Scientist: The target is Lin-28 homolog B, with this sequence: VLILSTAFFYVVCTCDEEPFEPILAGSGYCKWFNVRMGFGFISMTSSEGKPVDPPLDVFVHQSKLVMEGFRSLREGEQVEFTFKRSSKGLESLRVTGPGGGPCSGSDRRPKGKAPPLKHHFKGIIDHH

The starting design is a 64-residue minibinder: SDEEMLRIIEFIVDFVIEKYPEKFNERRTRRLLRRLRRIARKNEDNPDKALDEIMEILEEVVNQ

Computed backbone of the complex, before any changes:
């Protein structure tokens, strides 16, 4: 009864029909990232402003990386992100570099191909 | 821990299957999971080695 009334007026609300998992903010560094498979894990060292020790692993897929061009992370690269808990573990939802800027990404291609040169100055107009 | 690595394996496998659904069925998925879990248990004291082996297998499977 109550659910039908709520859904009738504002369908933009997606709340309450499913189990709620809060979206949390965290920071840490790329533990490893496989550029061919397009995923890896972040070692989270801070969650919601609190230290996390030992670090917790957070899954990351290339589609969640905020950056231009080829989406990847370099081992040890510092990141800030949002994440949620899922049935399998912690999963990132949006991943940036420090301060909300773009991720740096992998510079190296062990397969003998140099990565594309990053044009950091391209985004002077895009950044504030 | 061993339980944490097993959860990570399930996460990775579910993602790989979603990306390459044509390469998997129930029998192949079950066989892959059993193989990867064995690697995790065998390398309980060296999770970096376990991950390296797991990623090699996944790359092999998707490149068939």
């Amino acid at each position: 009864v109550l659910i039908l009334s709520t859904a009738f007026f504002y369908v933009v609300c997606t709340c309450d029909e499913e189990p709620f998992e809060p979206i949390l903010a965290g920071s840490g560094y790329c533990k490893w990232f496989n550029v061919r498979m397009g995923f890896g894990f972040i070692s989270m060292t801070s969650s919601e402003g609190k230290p996390v020790d030992p670090p917790l692993d957070v899954f990351v897929h290339q589609s969640k990386l905020v950056m231009e061009g080829f989406r990847s992370l370099r081992e040890g690269e510092q990141v800030e992100f949002t994440f949620k808990r899922s049935s399998k573990g912690l999963e990132s939802l949006r991943v940036t570099g420090p301060g909300g800027g773009p991720c740096s990404g992998s510079d190296r291609r062990p397969k003998g191909k140099a990565p594309p040169l990053k044009h950091h100055f391209k985004g002077i107009i895009d950044h504030h | 821990s061993d339980e944490e690595m097993l959860r990570i394996i399930e996460f990775i496998v579910d993602f790989v299957i979603e990306k390459y659904p044509e390469k998997f069925n129930e029998r192949r998925t079950r066989r892959l999971l059993r193989r990867l879990r064995r690697i995790a248990r065998k390398n309980e004291d060296n999770p970096d080695k376990a991950l390296d082996e797991i990623m090699e297998i996944l790359e092999e499977v998707v490149n068939q």

Where do they meet?

Colleague: On a largely aromatic face of the target, where strands carry W32, F39, F41, F59 and H61. Around them lie K31, N34, D57, E91 and loop residues such as R36, M37 and K88. The binder approaches with helices 1 and 3. All structures and binding changes here are computational predictions, not measurements. Each round is compared with the parent, the top-ranked design at that point.

Scientist: Round 1 is F15L, in helix 1. The binder's F15 rests against the target's F39, F59 and H61. What happens?

Colleague: Predicted affinity is lower, and the variant has no reliable placement on the target. Leucine is still hydrophobic, but it probably cannot cover three rings as a flat phenyl group does.

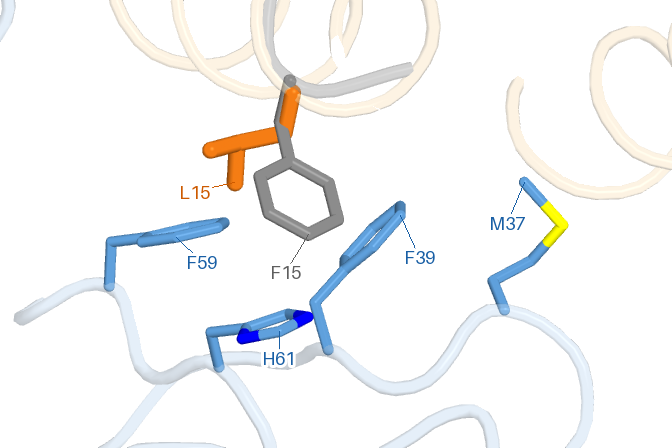
F15L overlaid on the parent's pose near target M37, F39, F59 and H61, with the old side chain gray, the new one orange and target residues blue. Each close-up shows one of several predicted models, with close polar atoms joined by dashes; the description keeps to bonds found in a majority of the models.

Scientist: Round 2 is F11S, a turn earlier, where phenylalanine touches the target's F59, K88, G89 and E91.

Colleague: It ranks lower, again with an uncertain binding position. Serine is small and polar, so it likely leaves bare the surface that the ring covered.

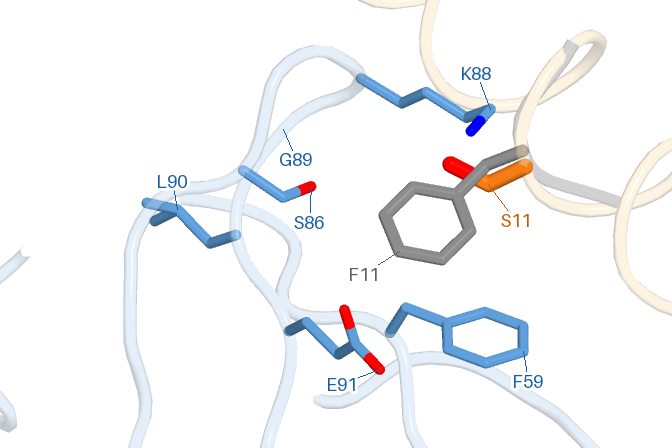
F11S overlaid on the parent's pose, with target F59, K88, G89 and E91.

Scientist: What about L51F in round 3? That leucine, in helix 3, leans on the target's W32.

Colleague: Predicted affinity comes out lower, with no dependable arrangement to inspect. A rigid ring may fit poorly beside the tryptophan. The starting design remains the parent.

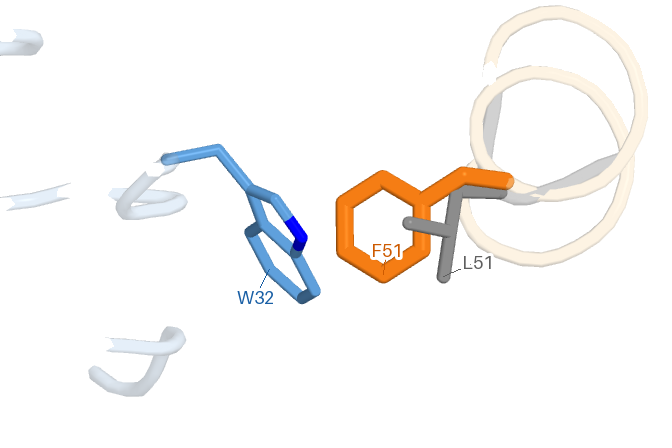
L51F overlaid on the parent's pose beside target W32.

Scientist: Round 4 is I8Q. The isoleucine, in helix 1, lies against the target's F41.

Colleague: This ranks much higher and becomes the parent. Q8 keeps the F41 contact and hydrogen-bonds to the target's W32 and D57. The binder repositions, bringing its E59 against target R36. Glutamine seems to suit the edge of the aromatic patch, its methylenes covering a ring while its amide reaches polar partners that isoleucine cannot use.

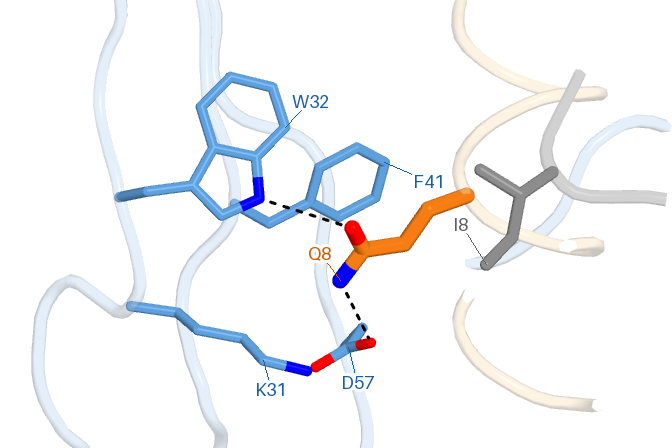
I8Q with target K31, W32, F41 and D57, the earlier binder overlaid on the variant's pose.

Scientist: Round 5 is M55W, in helix 3. The methionine nestles among the target's W32, N34, M37 and F39.

Colleague: Predicted affinity is far lower, and the complex is too uncertain to read. Tryptophan is plausibly too bulky for a space that a flexible chain could occupy.

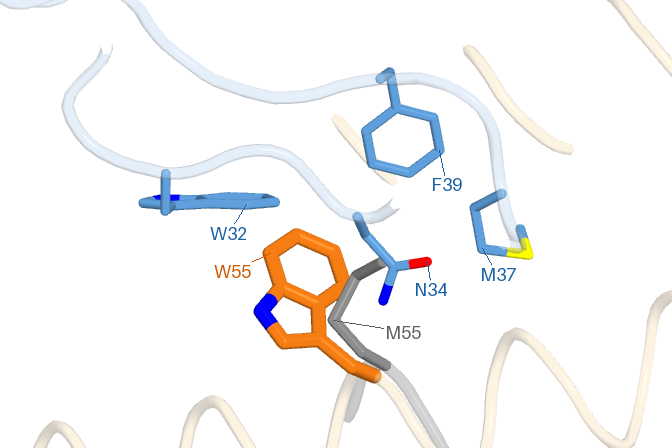
M55W overlaid on the parent's pose among target W32, N34, M37 and F39.

Scientist: And L32V in round 6? This helix 2 leucine has no consistent contact with the target.

Colleague: The ranking is essentially unchanged, so the parent stays. Valine also stays clear of the target, which probably explains why the swap matters little.

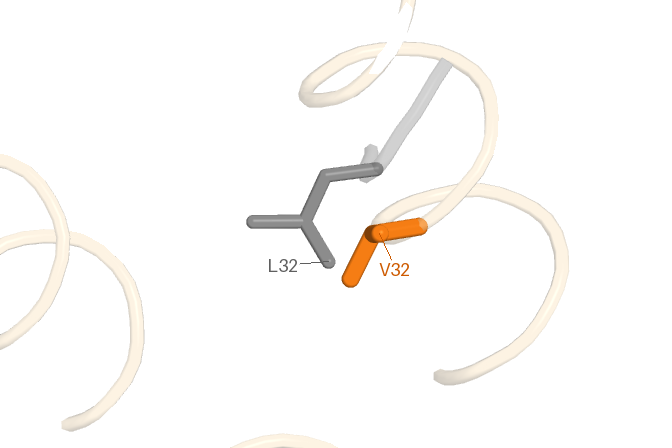
L32V, with no target residue near enough to draw.

Scientist: Round 7 combines F11S/R37V/R41W. F11 now touches target F41 as well as its earlier partners, while both arginines, in helix 2, are off the interface.

Colleague: The combination ranks far lower and lacks a trustworthy placement. Losing the F11 ring is a likely contributor, since F11S hurt on its own, but the helix 2 changes may add to it.

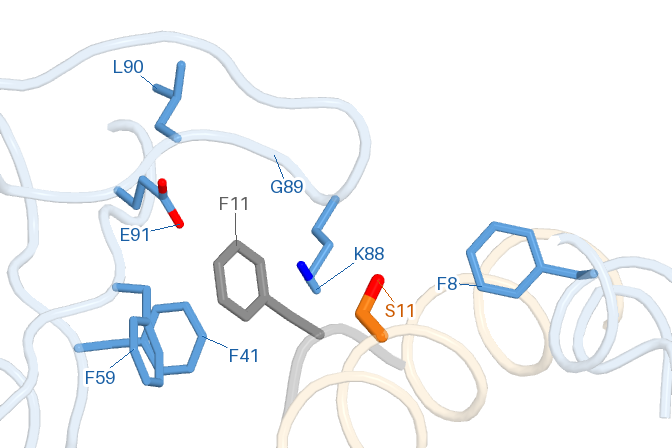
F11S overlaid on the parent's pose, with target F41, F59, K88, G89 and E91.

Scientist: Round 8 is L6F/E10L/M55K. Of these, only M55 engages the target, at W32, N34, M37 and F39.

Colleague: Predicted affinity is much lower, with no clear docking position. Lysine could put a charge in a partly hydrophobic hollow, though its effect cannot be separated from the two helix 1 changes.

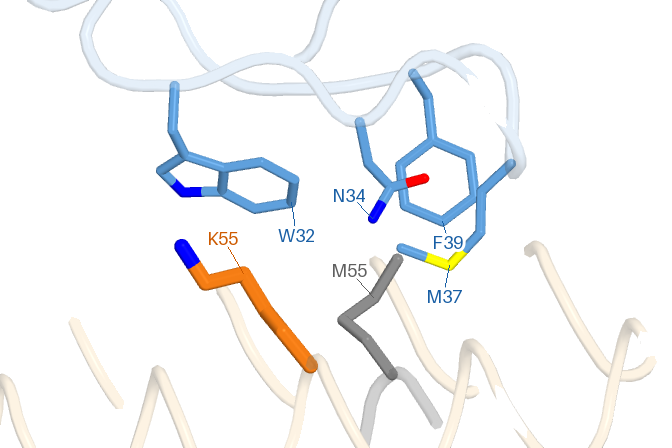
M55K among target W32, N34, M37 and F39.

Scientist: Round 9 is D14E/L32V/M55Q. D14 lies against the target's K88, L32 makes no regular contact, and M55 has those same four neighbors.

Colleague: Predicted affinity is much higher, and all three changes pass into the new parent. E14 still meets K88, and V32 stays off the interface. Q55 retains the W32 contact and hydrogen-bonds to N34. The binder's E4 gains a salt bridge to target K31, while its I12 loses touch with W32 and F41.

Scientist: Can any one change take the credit?

Colleague: No. L32V made little difference alone, which points toward the other two, but neither is isolated. A neutral amide at 55 plausibly suits a spot bordered by both tryptophan and asparagine.

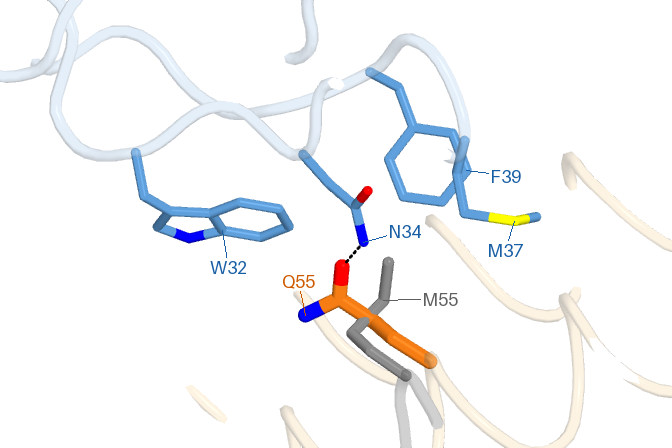
M55Q among target W32, N34, M37 and F39.

Scientist: Round 10 is L33R, in helix 2. The leucine contacts the target's F8 and F9, outside the main site.

Colleague: It ranks far lower. Arginine keeps no lasting hold on the target, and the binder moves, with its I12 regaining W32 and F41. The loss of a secondary hydrophobic contact may be responsible, or the charge may disturb the binder's own packing.

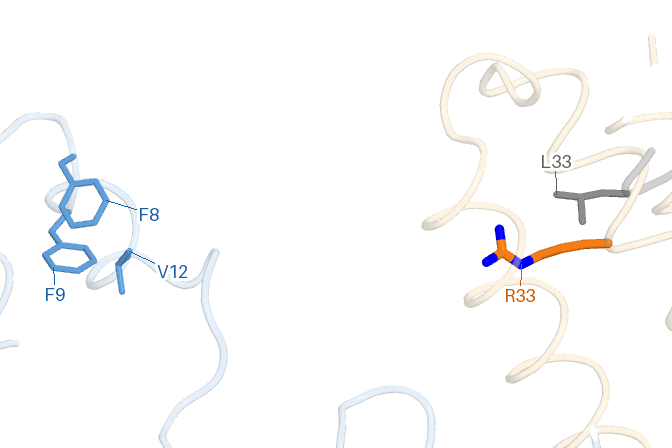
L33R near target F8, F9 and V12.

Scientist: Round 11 brings F11Y/I17F/A40K. F11 touches target F41, F59, K88, G89 and E91, I17 has no regular partner, and A40 just grazes target L4.

Colleague: Predicted affinity is about level, and the parent is kept. Y11 preserves the ring's contacts and hydrogen-bonds to E91, while F17 and K40 stay off the target. As the binder resettles, its V16 and V62 reach target M37 and its E59 bonds to N34, but the E4 salt bridge to K31 disappears. Gains and losses may cancel. Tyrosine looks tolerable here, at least in this combination.

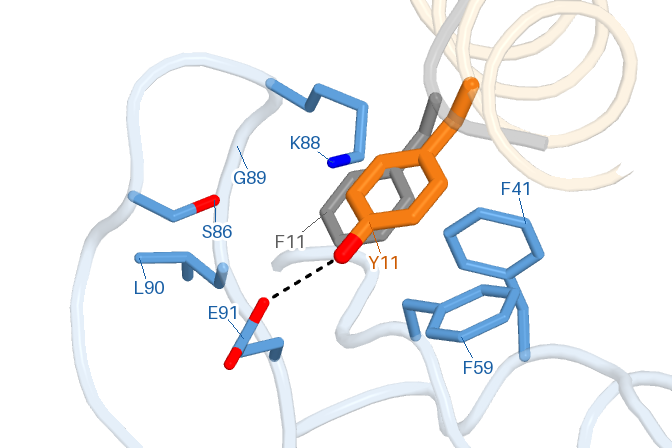
F11Y with target F41, F59, K88, G89 and E91.

Scientist: Round 12 is E4Q, early in helix 1. The glutamate forms that salt bridge with the target's K31 and also sits near its D57.

Colleague: The variant ranks higher and takes over as parent. Q4 hydrogen-bonds to the backbone of target P55. Removing the repulsion from D57 and gaining that bond apparently outweigh the lost salt bridge.

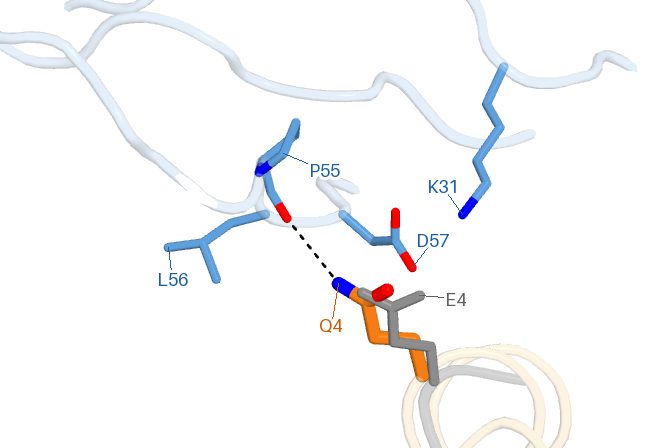
E4Q with target K31, P55, L56 and D57.

Scientist: How does I57V fare in round 13? That helix 3 isoleucine has no persistent target contact.

Colleague: There is no appreciable difference in rank, and it is not carried forward. Valine makes no such contact either, so one methylene fewer seems to matter little here.

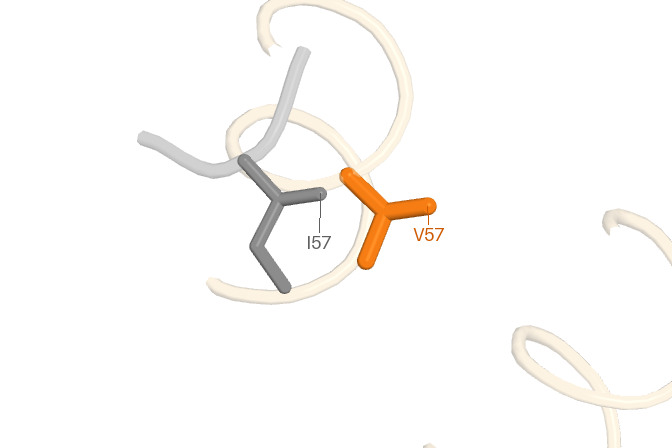
I57V, with no target residue within drawing range.

Scientist: Round 14 is I12M. In the current parent, this helix 1 isoleucine sits against the target's F39 and F41.

Colleague: Predicted affinity ends up far lower. M12 keeps F39 but trades F41 for W32, while the binder's V16 picks up target M37 and its E59 bonds to N34. Those contacts alone don't explain so large a drop. Perhaps compact, branched isoleucine fits between the rings better than a longer side chain.

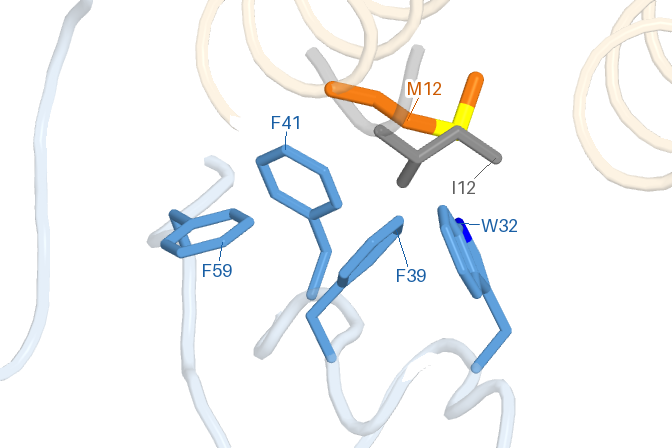
I12M with target W32, F39, F41 and F59.

Scientist: Round 15 is F11N/I12F/Q55E. F11 covers target F41, F59, K88 and G89, I12 meets F39 and F41, and Q55 touches W32 while bonding to N34.

Colleague: This ranks much lower, and its binding position is unresolved. Removing a ring at 11, adding bulk at 12 and placing a charge at 55 could each contribute.

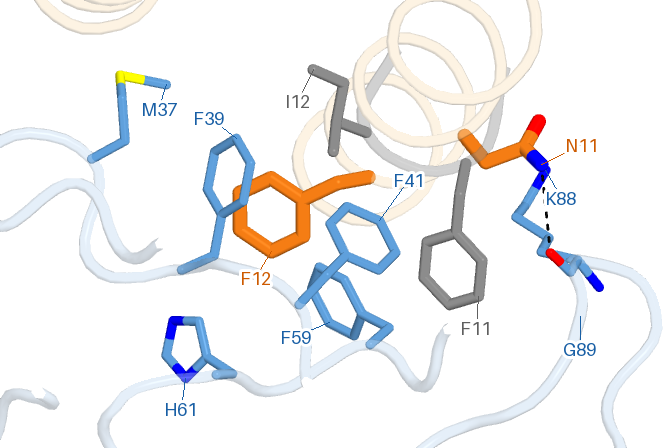
F11N/I12F overlaid on the parent's pose, with target F39, F41, F59, H61 and K88.

Scientist: Round 16 is Q8M/F15L/Q55S. Q8 bonds to target W32 and D57 and touches F41, F15 meets F39, F59 and H61, and Q55 engages W32 and N34.

Colleague: Predicted affinity is much lower. In a displaced binder, M8 touches F41, F59 and K88 without the hydrogen bonds, L15 retains only F59, and S55 keeps only the N34 bond. Q4 loses target P55, and F11 loses F41 and G89. New contacts, including a salt bridge from binder D48 to target K31, apparently don't compensate. F15L hurt alone earlier, but the blame here can't be apportioned.

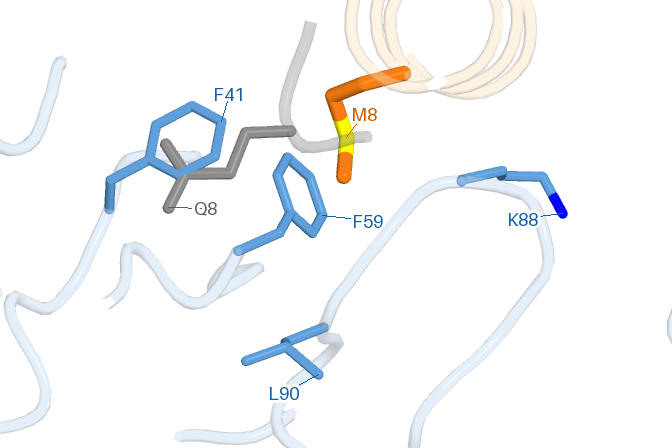
Q8M with target F41, F59, K88 and L90, the parent overlaid on the variant's pose.

Scientist: Round 17 is E18M, in helix 1, where the glutamate makes a salt bridge with the target's K88.

Colleague: It ranks lower. M18 finds no stable partner, and the binder slides, its V16 reaching target M37 and its R37 reaching target V1. The missing charge pair is the likely cost.

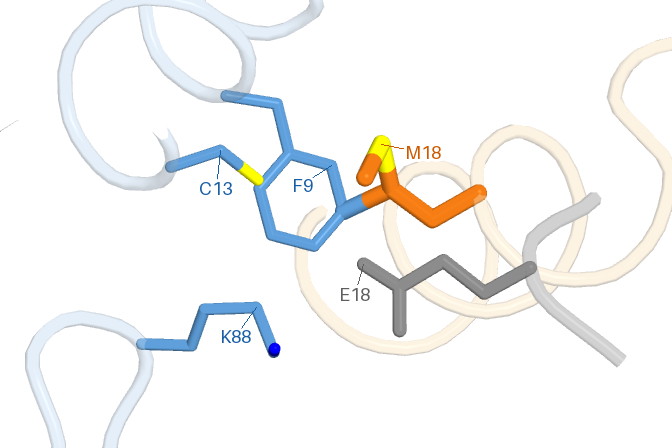
E18M near target F9, C13 and K88.

Scientist: Round 18 is Q8F. The glutamine hydrogen-bonds to the target's W32 and D57 and lies against F41.

Colleague: Predicted affinity is far lower, with no convincing placement. Phenylalanine cannot make those hydrogen bonds, and it may crowd the acidic D57.

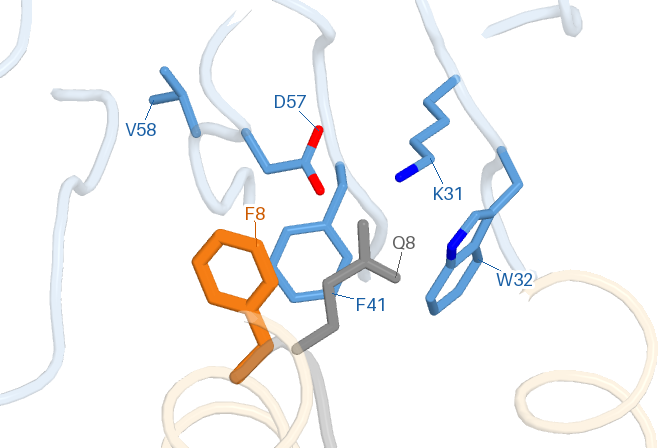
Q8F with target K31, W32, F41 and D57.

Scientist: Which design ranks highest overall?

Colleague: The round 12 design, which carries E4Q/I8Q/D14E/L32V/M55Q. It ranks far above the start, and its interface is predicted with confidence.

Its sequence is: SDEQMLRQIEFIVEFVIEKYPEKFNERRTRRVLRRLRRIARKNEDNPDKALDEIQEILEEVVNQ

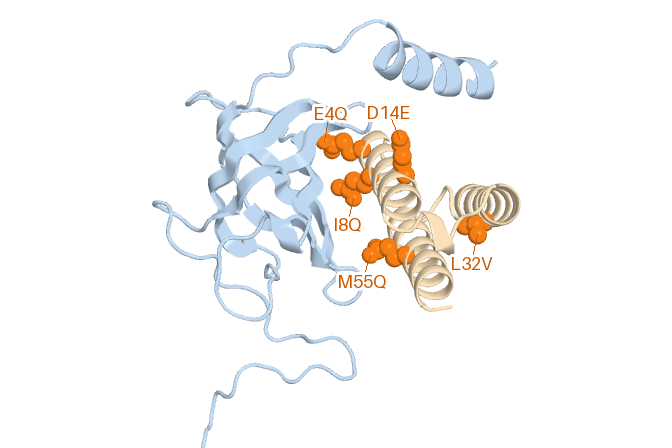
The whole final complex, with the target pale blue, the binder pale orange and side chains that differ from the start as orange spheres.

Scientist: So what does this target want from a binder?

Colleague: The predictions favor a closely fitted hydrophobic center with polar edges. The center has aromatic rings at binder positions 11 and 15 around target F59, isoleucine at 12 against F39 and F41, and leucine at 51 against W32. Leucine at 33 is also worth keeping.

At the edges, they favor glutamine at 8 for target W32 and D57, glutamine at 4 for the P55 backbone, and glutamate at 18 for K88. Glutamine at 55, facing W32 and N34, and glutamate at 14, beside K88, are supported only in combination. The binder's E59 also pairs with target R36, though no round tests it.

They disfavor losing the rings at 11 or 15, methionine at 12, bulky aromatics at 8, 51 or 55, and a negative charge at 4 beside the target's D57.